The target is an ACT domain-containing protein from Acuticoccus sediminis, possibly just one domain of it. The binding site centres on a helix and the loop and strand that follow it.

Target sequence: MNIIRFLSQDPTDDVMKVLGCLRRMNFALHDLTVTPGGGGRFRVRLEYEPDGILSADTFVARVATFHGIESVAASVVGSEEATLVAAPACGMAATARGAARGG

Starting nanobody: EVQLVESGGGLVQAGGSLRLSCAASGFSISNTVMYWYRQAPGKEREWVAAIDFDGYTNYADSVKGRFTISRDNSKNTVYLQMNSLKPEDTAVYYCNVLAKVGRGEYRYYWGQGTQVTVSS

The two are predicted to dock like this:
């Protein structure tokens, strides 16, 4: 029981790419939710089960490279983590802390 | 303890080339996803390129075919080779990493940035 979360401005295209990746790795889809997150972004949450041969880390890393997918977080059910983003040196506001934690 | 330090920025003529480096310390890049972002004055931060730990890459449309992200795990460093530079590429370039920090735990870390200026 693994969870991946990310932000998307185009969830139709991004979810399609993520589900294609899931299928190619033969991972089982358990749940998928897409909710508005403000600022033209949607929060996407996907629960899945790895096939026992390929790692969840490989899936998370590959999804994280997709164009348009932002703020990737991953967790295991029962051990959740919010995404932490350090502020950049140039003063951009990017720090976020949540109650949920993966792990 | 985790640090990312960008270097290689500077002034270059349009059509020229530049290679940015991002040296990581306090963790190994071997199991990470590495990114380049950029921010021009008065604009929002923009994703440029990403590379996963297997070497799989993706690029923003505006830089595809001109920029190449690569990694050298033995030097704990990621690179951005920028060719055919345009004035529109002028920005502060940031290195960013998605690193595993525990069992099923991932966090983003940012560098301080390096200035790239492309003159016409």
């Amino acid at each position: 029981m693994n969870i991946i979360r990310f932000l998307s401005q185009d969830p139709t295209d991004d979810v399609m790419k993520v589900l294609g990746c899931l299928r190619r790795m033969n991972f089982a889809l358990h749940d998928l939710t897409v909710t508005p997150g403000g600022g033209g972004r949607f929060r996407v949450r996907l629960e899945y089960e790895p096939d026992g041969i390929l790692s969840a880390d490989t899936f998370v890393a590959r999804v994280a490279t997709f164009h348009g997918i932002e703020s990737v977080a991953a967790s295991v059910v029962g051990s959740e983590e919010a995404t932490l983003v350090a502020a950049p040196a140039c003063g951009m506001a990017a720090t976020a802390r949540g109650a949920a934690r993966g792990g | 303890e985790v640090q990312l330090v960008e270097s290689g920025g500077g002034l270059v003529q349009a059509g020229g080339s530049l290679r940015l480096s991002c040296a990581a310390s306090g963790f190994s890049i071997s199991n990470t996803v590495m990114y380049w972002y950029r921010q021009a004055p008065g604009k929002e931060r923009e994703w440029v390129a990403a590379i996963d730990f297997d070497g799989y890459t993706n690029y923003a449309d505006s830089v595809k075919g001109r920029f190449t992200i690569s990694r050298d795990n033995s030097k704990n460093t990621v690179y951005l080779q920028m060719n055919s530079l345009k004035p529109e590429d002028t920005a502060v370039y940031y290195c960013n990493v998605l690193a595993k920090v525990g069992r099923g735990e991932y966090r983003y870390y940012w560098g301080q940035g390096t200035q790239v200026t492309v003159s016409s």

Numbering runs sequentially along each chain. The nanobody's CDR1 and CDR2 loops start against the target's D57–T65 helix, while CDR3 reaches toward target V72 and A74. All structures and binding effects here are computed predictions, not experimental results. Each candidate mutates the reference, the best nanobody so far; target residues are marked as such.

## Candidate 1

How does F53Y/L98I, spanning CDR2 and CDR3, compare with the starting nanobody?

Prediction: It comes out behind. F53 rests on target D57, T58 and A61, and L98 on target V72. The mutant has no reliable pose, so the added hydroxyl or the altered branching could be responsible.

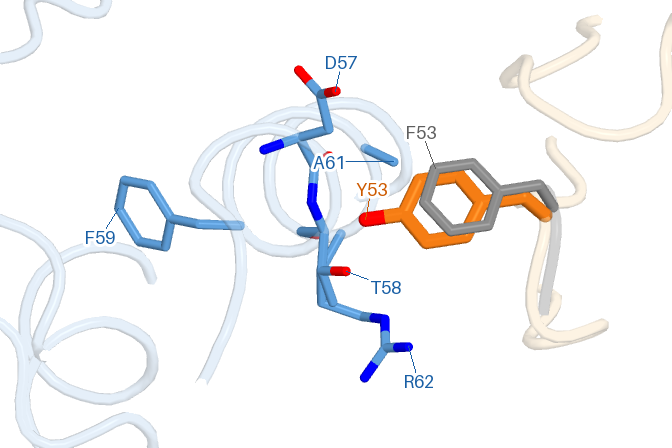
F53Y overlaid on the reference pose near target D57, T58 and A61, with the old side chain gray, the new orange and the target blue. These views use one predicted model apiece and draw its polar contacts as dashes; the discussion ignores those that don't recur across predictions.

## Candidate 2

What follows from D54E in CDR2 with R107E in CDR3?

Prediction: Predicted affinity is higher, making this the reference. The pose shifts, and E54 preserves the salt bridge to target R62 while adding a hydrogen bond to target T58. E107 touches target V85, whereas R107 had no stable partner. Either mutation may contribute.

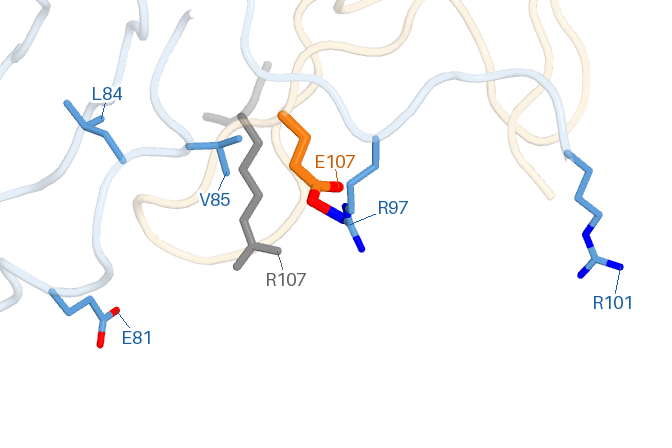
R107E with target L84, V85, R97 and R101.

## Candidate 3

What does A99R do in CDR3?

Prediction: It comes out ahead and is carried forward. Neither side chain touches the target consistently, and Y56 loses its packing against target T65, so the contacts do not explain the gain.

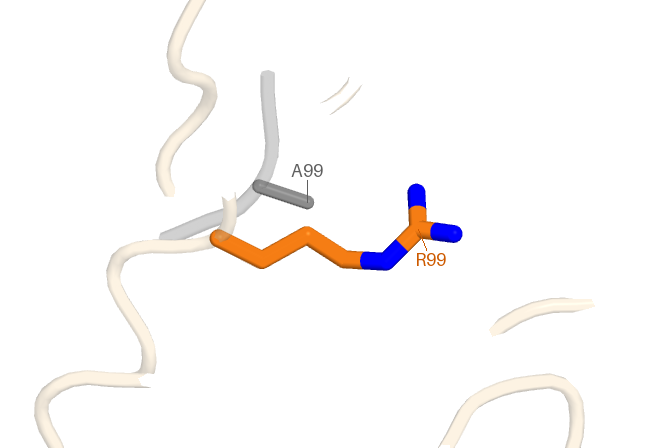
A99R, with no target residue close enough to draw.

## Candidate 4

How does E54D/Y108H fare?

Prediction: Predicted affinity is much lower. In the reference, E54 bonds to target T58 and R62, while CDR3's Y108 lies against target S71 and hydrogen-bonds to the target V72 backbone. Shorter side chains might miss these partners, but no dependable pose emerges to check.

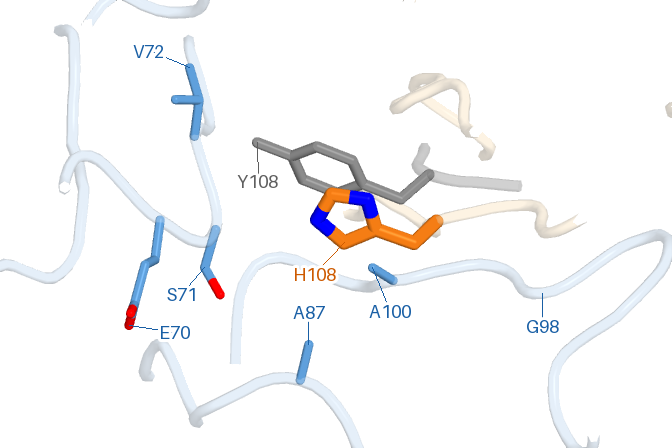
Y108H overlaid on the reference pose near target S71 and V72.

## Candidate 5

What happens to the design with L98S/E105D/Y109H in CDR3?

Prediction: It falls far behind, without a convincing pose. L98 contacts target V72, E105 grazes target A74, and Y109 meets target G98. Losing nonpolar surface at 98 and 109 is one possible cause.

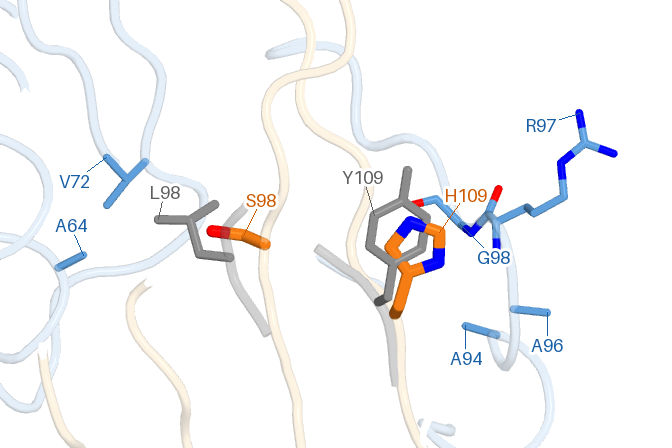
Y109H and L98S overlaid on the reference pose near target V72 and G98.

## Candidate 6

Where does Y35D/F53L/Y108R, one mutation per CDR, land?

Prediction: It lands far behind, and its placement is uncertain. Three rings disappear together: Y35, which packs against target A64 and bonds to its backbone, F53 on the target helix, and Y108 beside target V72. Their individual costs cannot be separated.

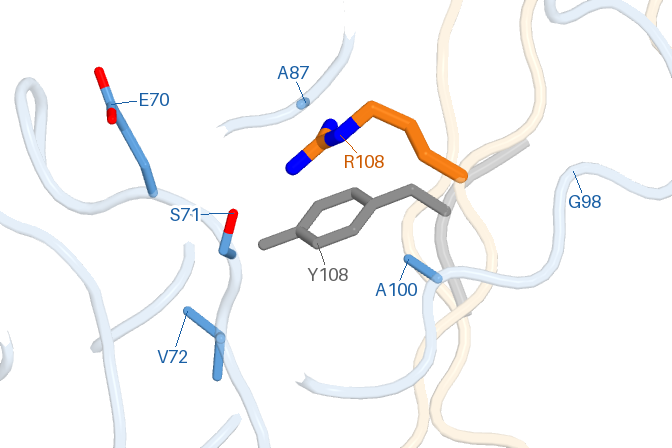
Y108R overlaid on the reference pose near target E70, S71 and V72.

## Candidate 7

What is the effect of Y106L/Y108H in CDR3?

Prediction: Predicted affinity is far lower, with no reliable pose. Y106 covers target V60 and A74 and hydrogen-bonds to target D57, a bond leucine's side chain cannot make. Y108's backbone bond to target V72 is also at stake.

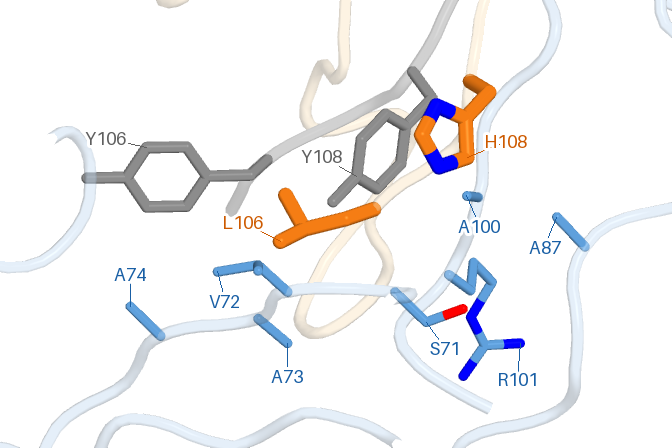
Y106L and Y108H overlaid on the reference pose near target V72, A73 and A74.

## Candidate 8

How does E54D/Y56W in CDR2 compare?

Prediction: It comes out well behind. In a shifted pose, D54 retains the salt bridge to target R62 but lacks E54's bond to target T58. W56 touches target R62, T65 and F66, where Y56 touched only the first. Broader contact evidently does not guarantee a better prediction.

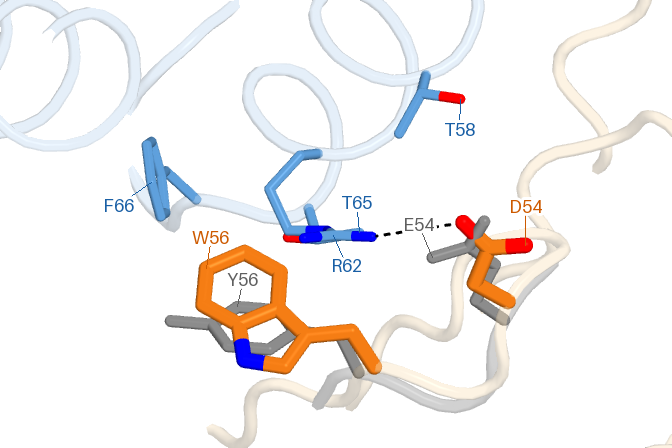
Y56W and E54D with target T58, R62, T65 and F66.

## Candidate 9

What comes of Y109I in CDR3?

Prediction: Predicted affinity is lower. Y109 lies against target G98, but isoleucine finds no lasting contact and the pose moves. A flat ring may suit the exposed backbone of glycine better than a branched chain does.

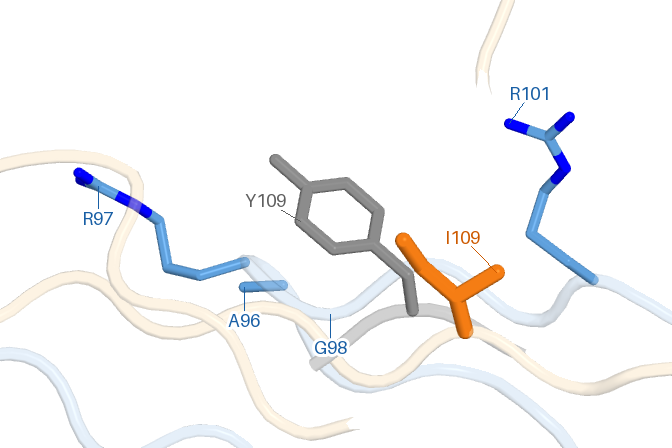
Y109I with target A96, R97, G98 and R101.

## Candidate 10

How does D52S/E54D in CDR2 perform?

Prediction: It comes out far ahead and becomes the reference. S52 still touches target A61 but gives up D52's salt bridge to target R62. D54 keeps its own bridge and packs against target T58 instead of hydrogen-bonding to it.

As the pose shifts, Y56 gains a hydrogen bond to target R24 and contact with target T65 and F66. N58 loses its bond to the target T65 backbone, and Y108 leaves target S71. Perhaps one acid beside target R62 suffices, and removing its neighbour eases charge crowding.

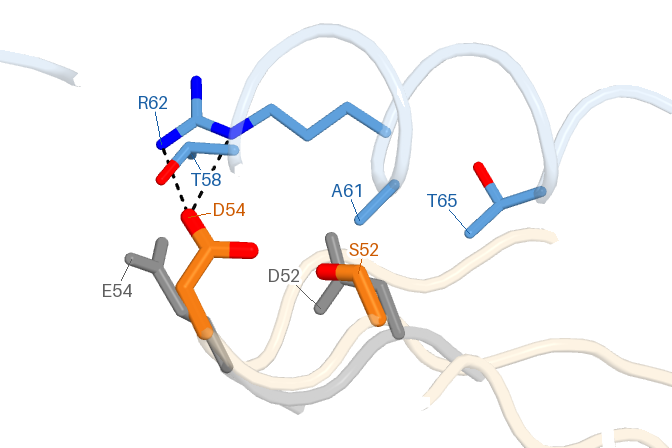
D52S and E54D with target T58, A61, R62 and T65.

## Candidate 11

What does S52N do on its own?

Prediction: Predicted affinity is much lower, and no trustworthy pose remains. Serine sits against target A61, where the larger amide may not fit. Size is probably not everything, since the similarly sized aspartate held a pose while pairing with target R62.

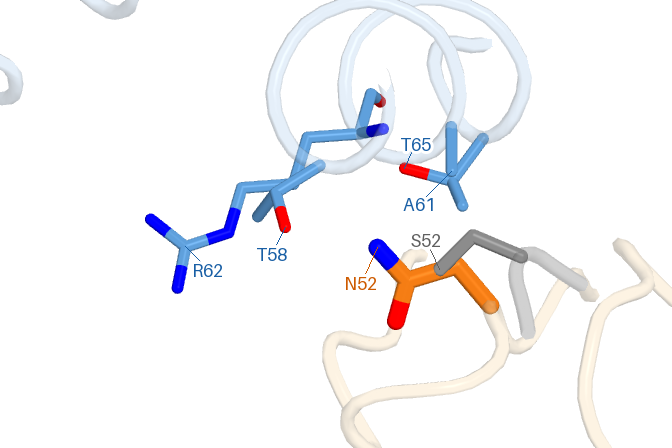
S52N with target T58, A61, R62 and T65.

## Candidate 12

How does Y56D fare in CDR2?

Prediction: It drops far behind and cannot be placed with confidence. Y56 bonds to target R24 and covers target R62, T65 and F66. Aspartate complements arginine's charge but probably cannot replace the ring's packing.

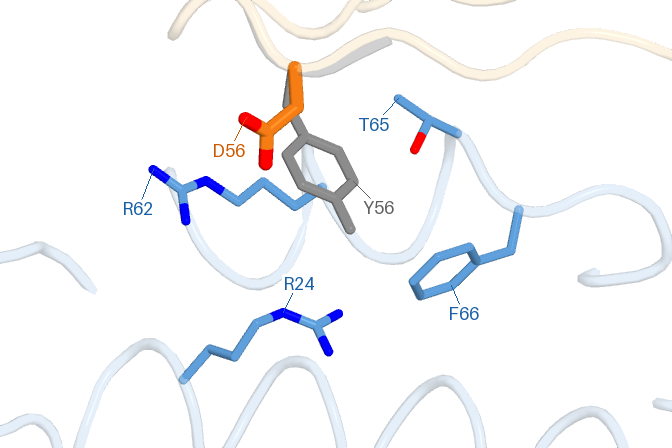
Y56D overlaid on the reference pose near target R24, R62, T65 and F66.

## Candidate 13

What results from I51D/Y56Q in CDR2?

Prediction: Predicted affinity is far lower. Residue 51 only grazes target T65 before and after. In the altered pose, Q56 hydrogen-bonds to target T65 and the target R62 backbone but loses target R24 and F66; both it and D54 pack against target R62. Losing the ring may hurt, as may a charge at the usually buried position 51.

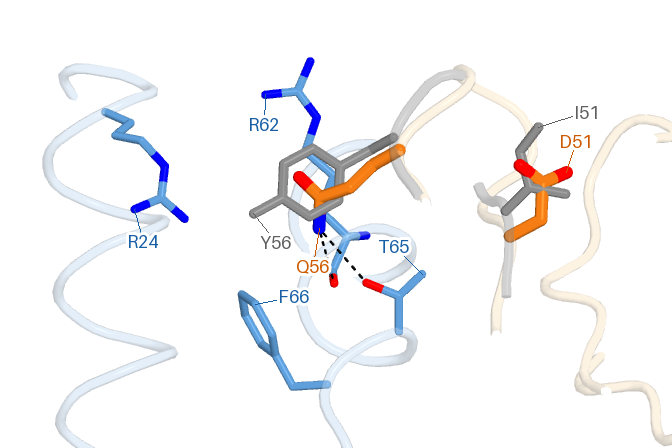
Y56Q and I51D with target R24, R62, T65 and F66.

## Candidate 14

Where does Y56F/R103S/Y108H, across CDR2 and CDR3, finish?

Prediction: It finishes ahead and becomes the reference. F56 loses the bond to target R24 but still covers target R62, T65 and F66, suggesting the ring matters more than the hydroxyl. S103 brushes target A74, while R103 brushed target S79 too. With the pose shifting, H108 packs against target A99 and A100; Y108 had by now only skimmed target I69. No single mutation can claim the gain.

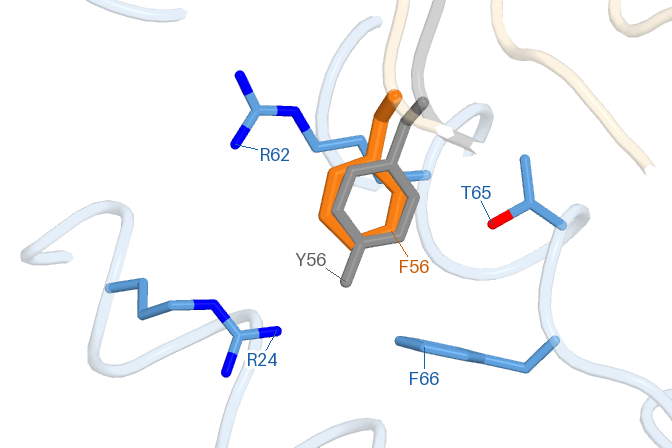
Y56F with target R24, R62, T65 and F66.

## Candidate 15

What is the outcome of D54W/G104Y/Y106I?

Prediction: It comes out far behind, with no settled pose. Tryptophan cannot form D54's salt bridge to target R62. In CDR3, a bulky residue may disturb G104's backbone hydrogen bond with target A74, and isoleucine removes the ring lying on target V60 and A73.

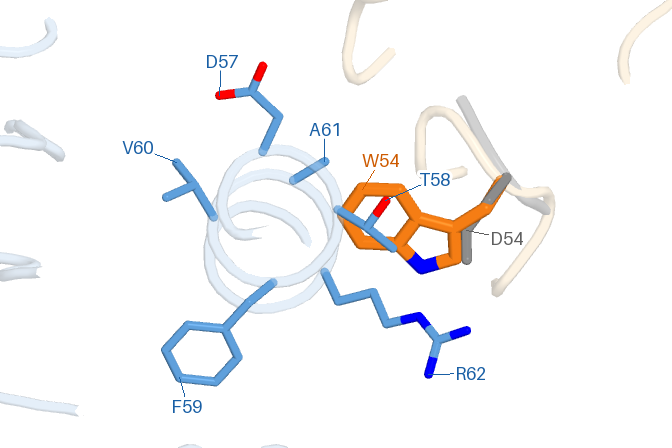
D54W overlaid on the reference pose near target T58, A61 and R62.

## Candidate 16

How does V33F in CDR1 with E105Q in CDR3 compare?

Prediction: Predicted affinity is much lower, and the pose is unresolved. V33 nestles against target A61 and A64, while E105 has no regular partner. Crowding by phenylalanine seems the likelier cause, though it is not tested alone.

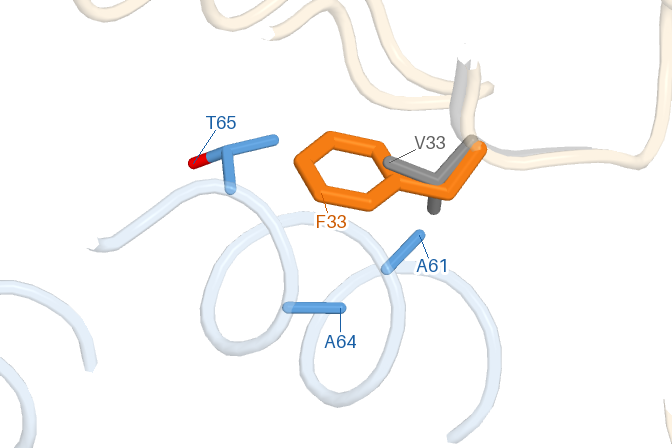
V33F overlaid on the reference pose near target A61, A64 and T65.

## What this target wants

Candidate 14 is the best overall, far ahead of the start in the prediction and with a confidently modelled interface. It carries D52S/Y56F/A99R/R103S/R107E/Y108H.

Final nanobody: EVQLVESGGGLVQAGGSLRLSCAASGFSISNTVMYWYRQAPGKEREWVAAISFDGFTNYADSVKGRFTISRDNSKNTVYLQMNSLKPEDTAVYYCNVLRKVGSGEYEHYWGQGTQVTVSS

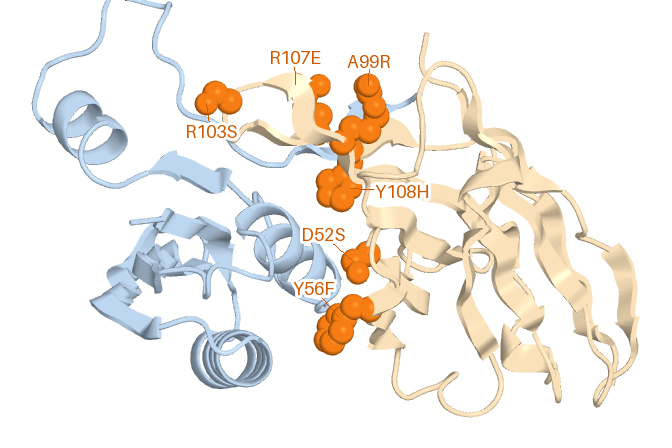
The final complex, with the target pale blue, the nanobody pale orange and side chains that differ from the start as orange spheres.

The predictions favor small side chains against the target helix's alanines: V33 on target A61 and A64, and S52 on target A61. Around them they favor rings, with Y35 on target A64, F53 on target D57, T58 and A61, and F56 on target R62, T65 and F66. One acid, D54, pairs with target R62, and K100 pairs with target D57. N58 bonds to target T65, and framework W47 meets target H67, although 47, 58 and 100 are never varied.

In CDR3, the favored design keeps G104's backbone bond to target A74 and Y106 on target V60 and A73, while E107 and H108 reach target A99–R101. Histidine at 108 also appears in two losing candidates, so its value may depend on the pose and accompanying mutations.

The clearest changes to avoid, each tested alone, are asparagine at 52, aspartate at 56 and isoleucine at 109. Combined mutations also caution against bulk at 33 or 104, losing the acid at 54, and removing the rings at 35, 53 or 106.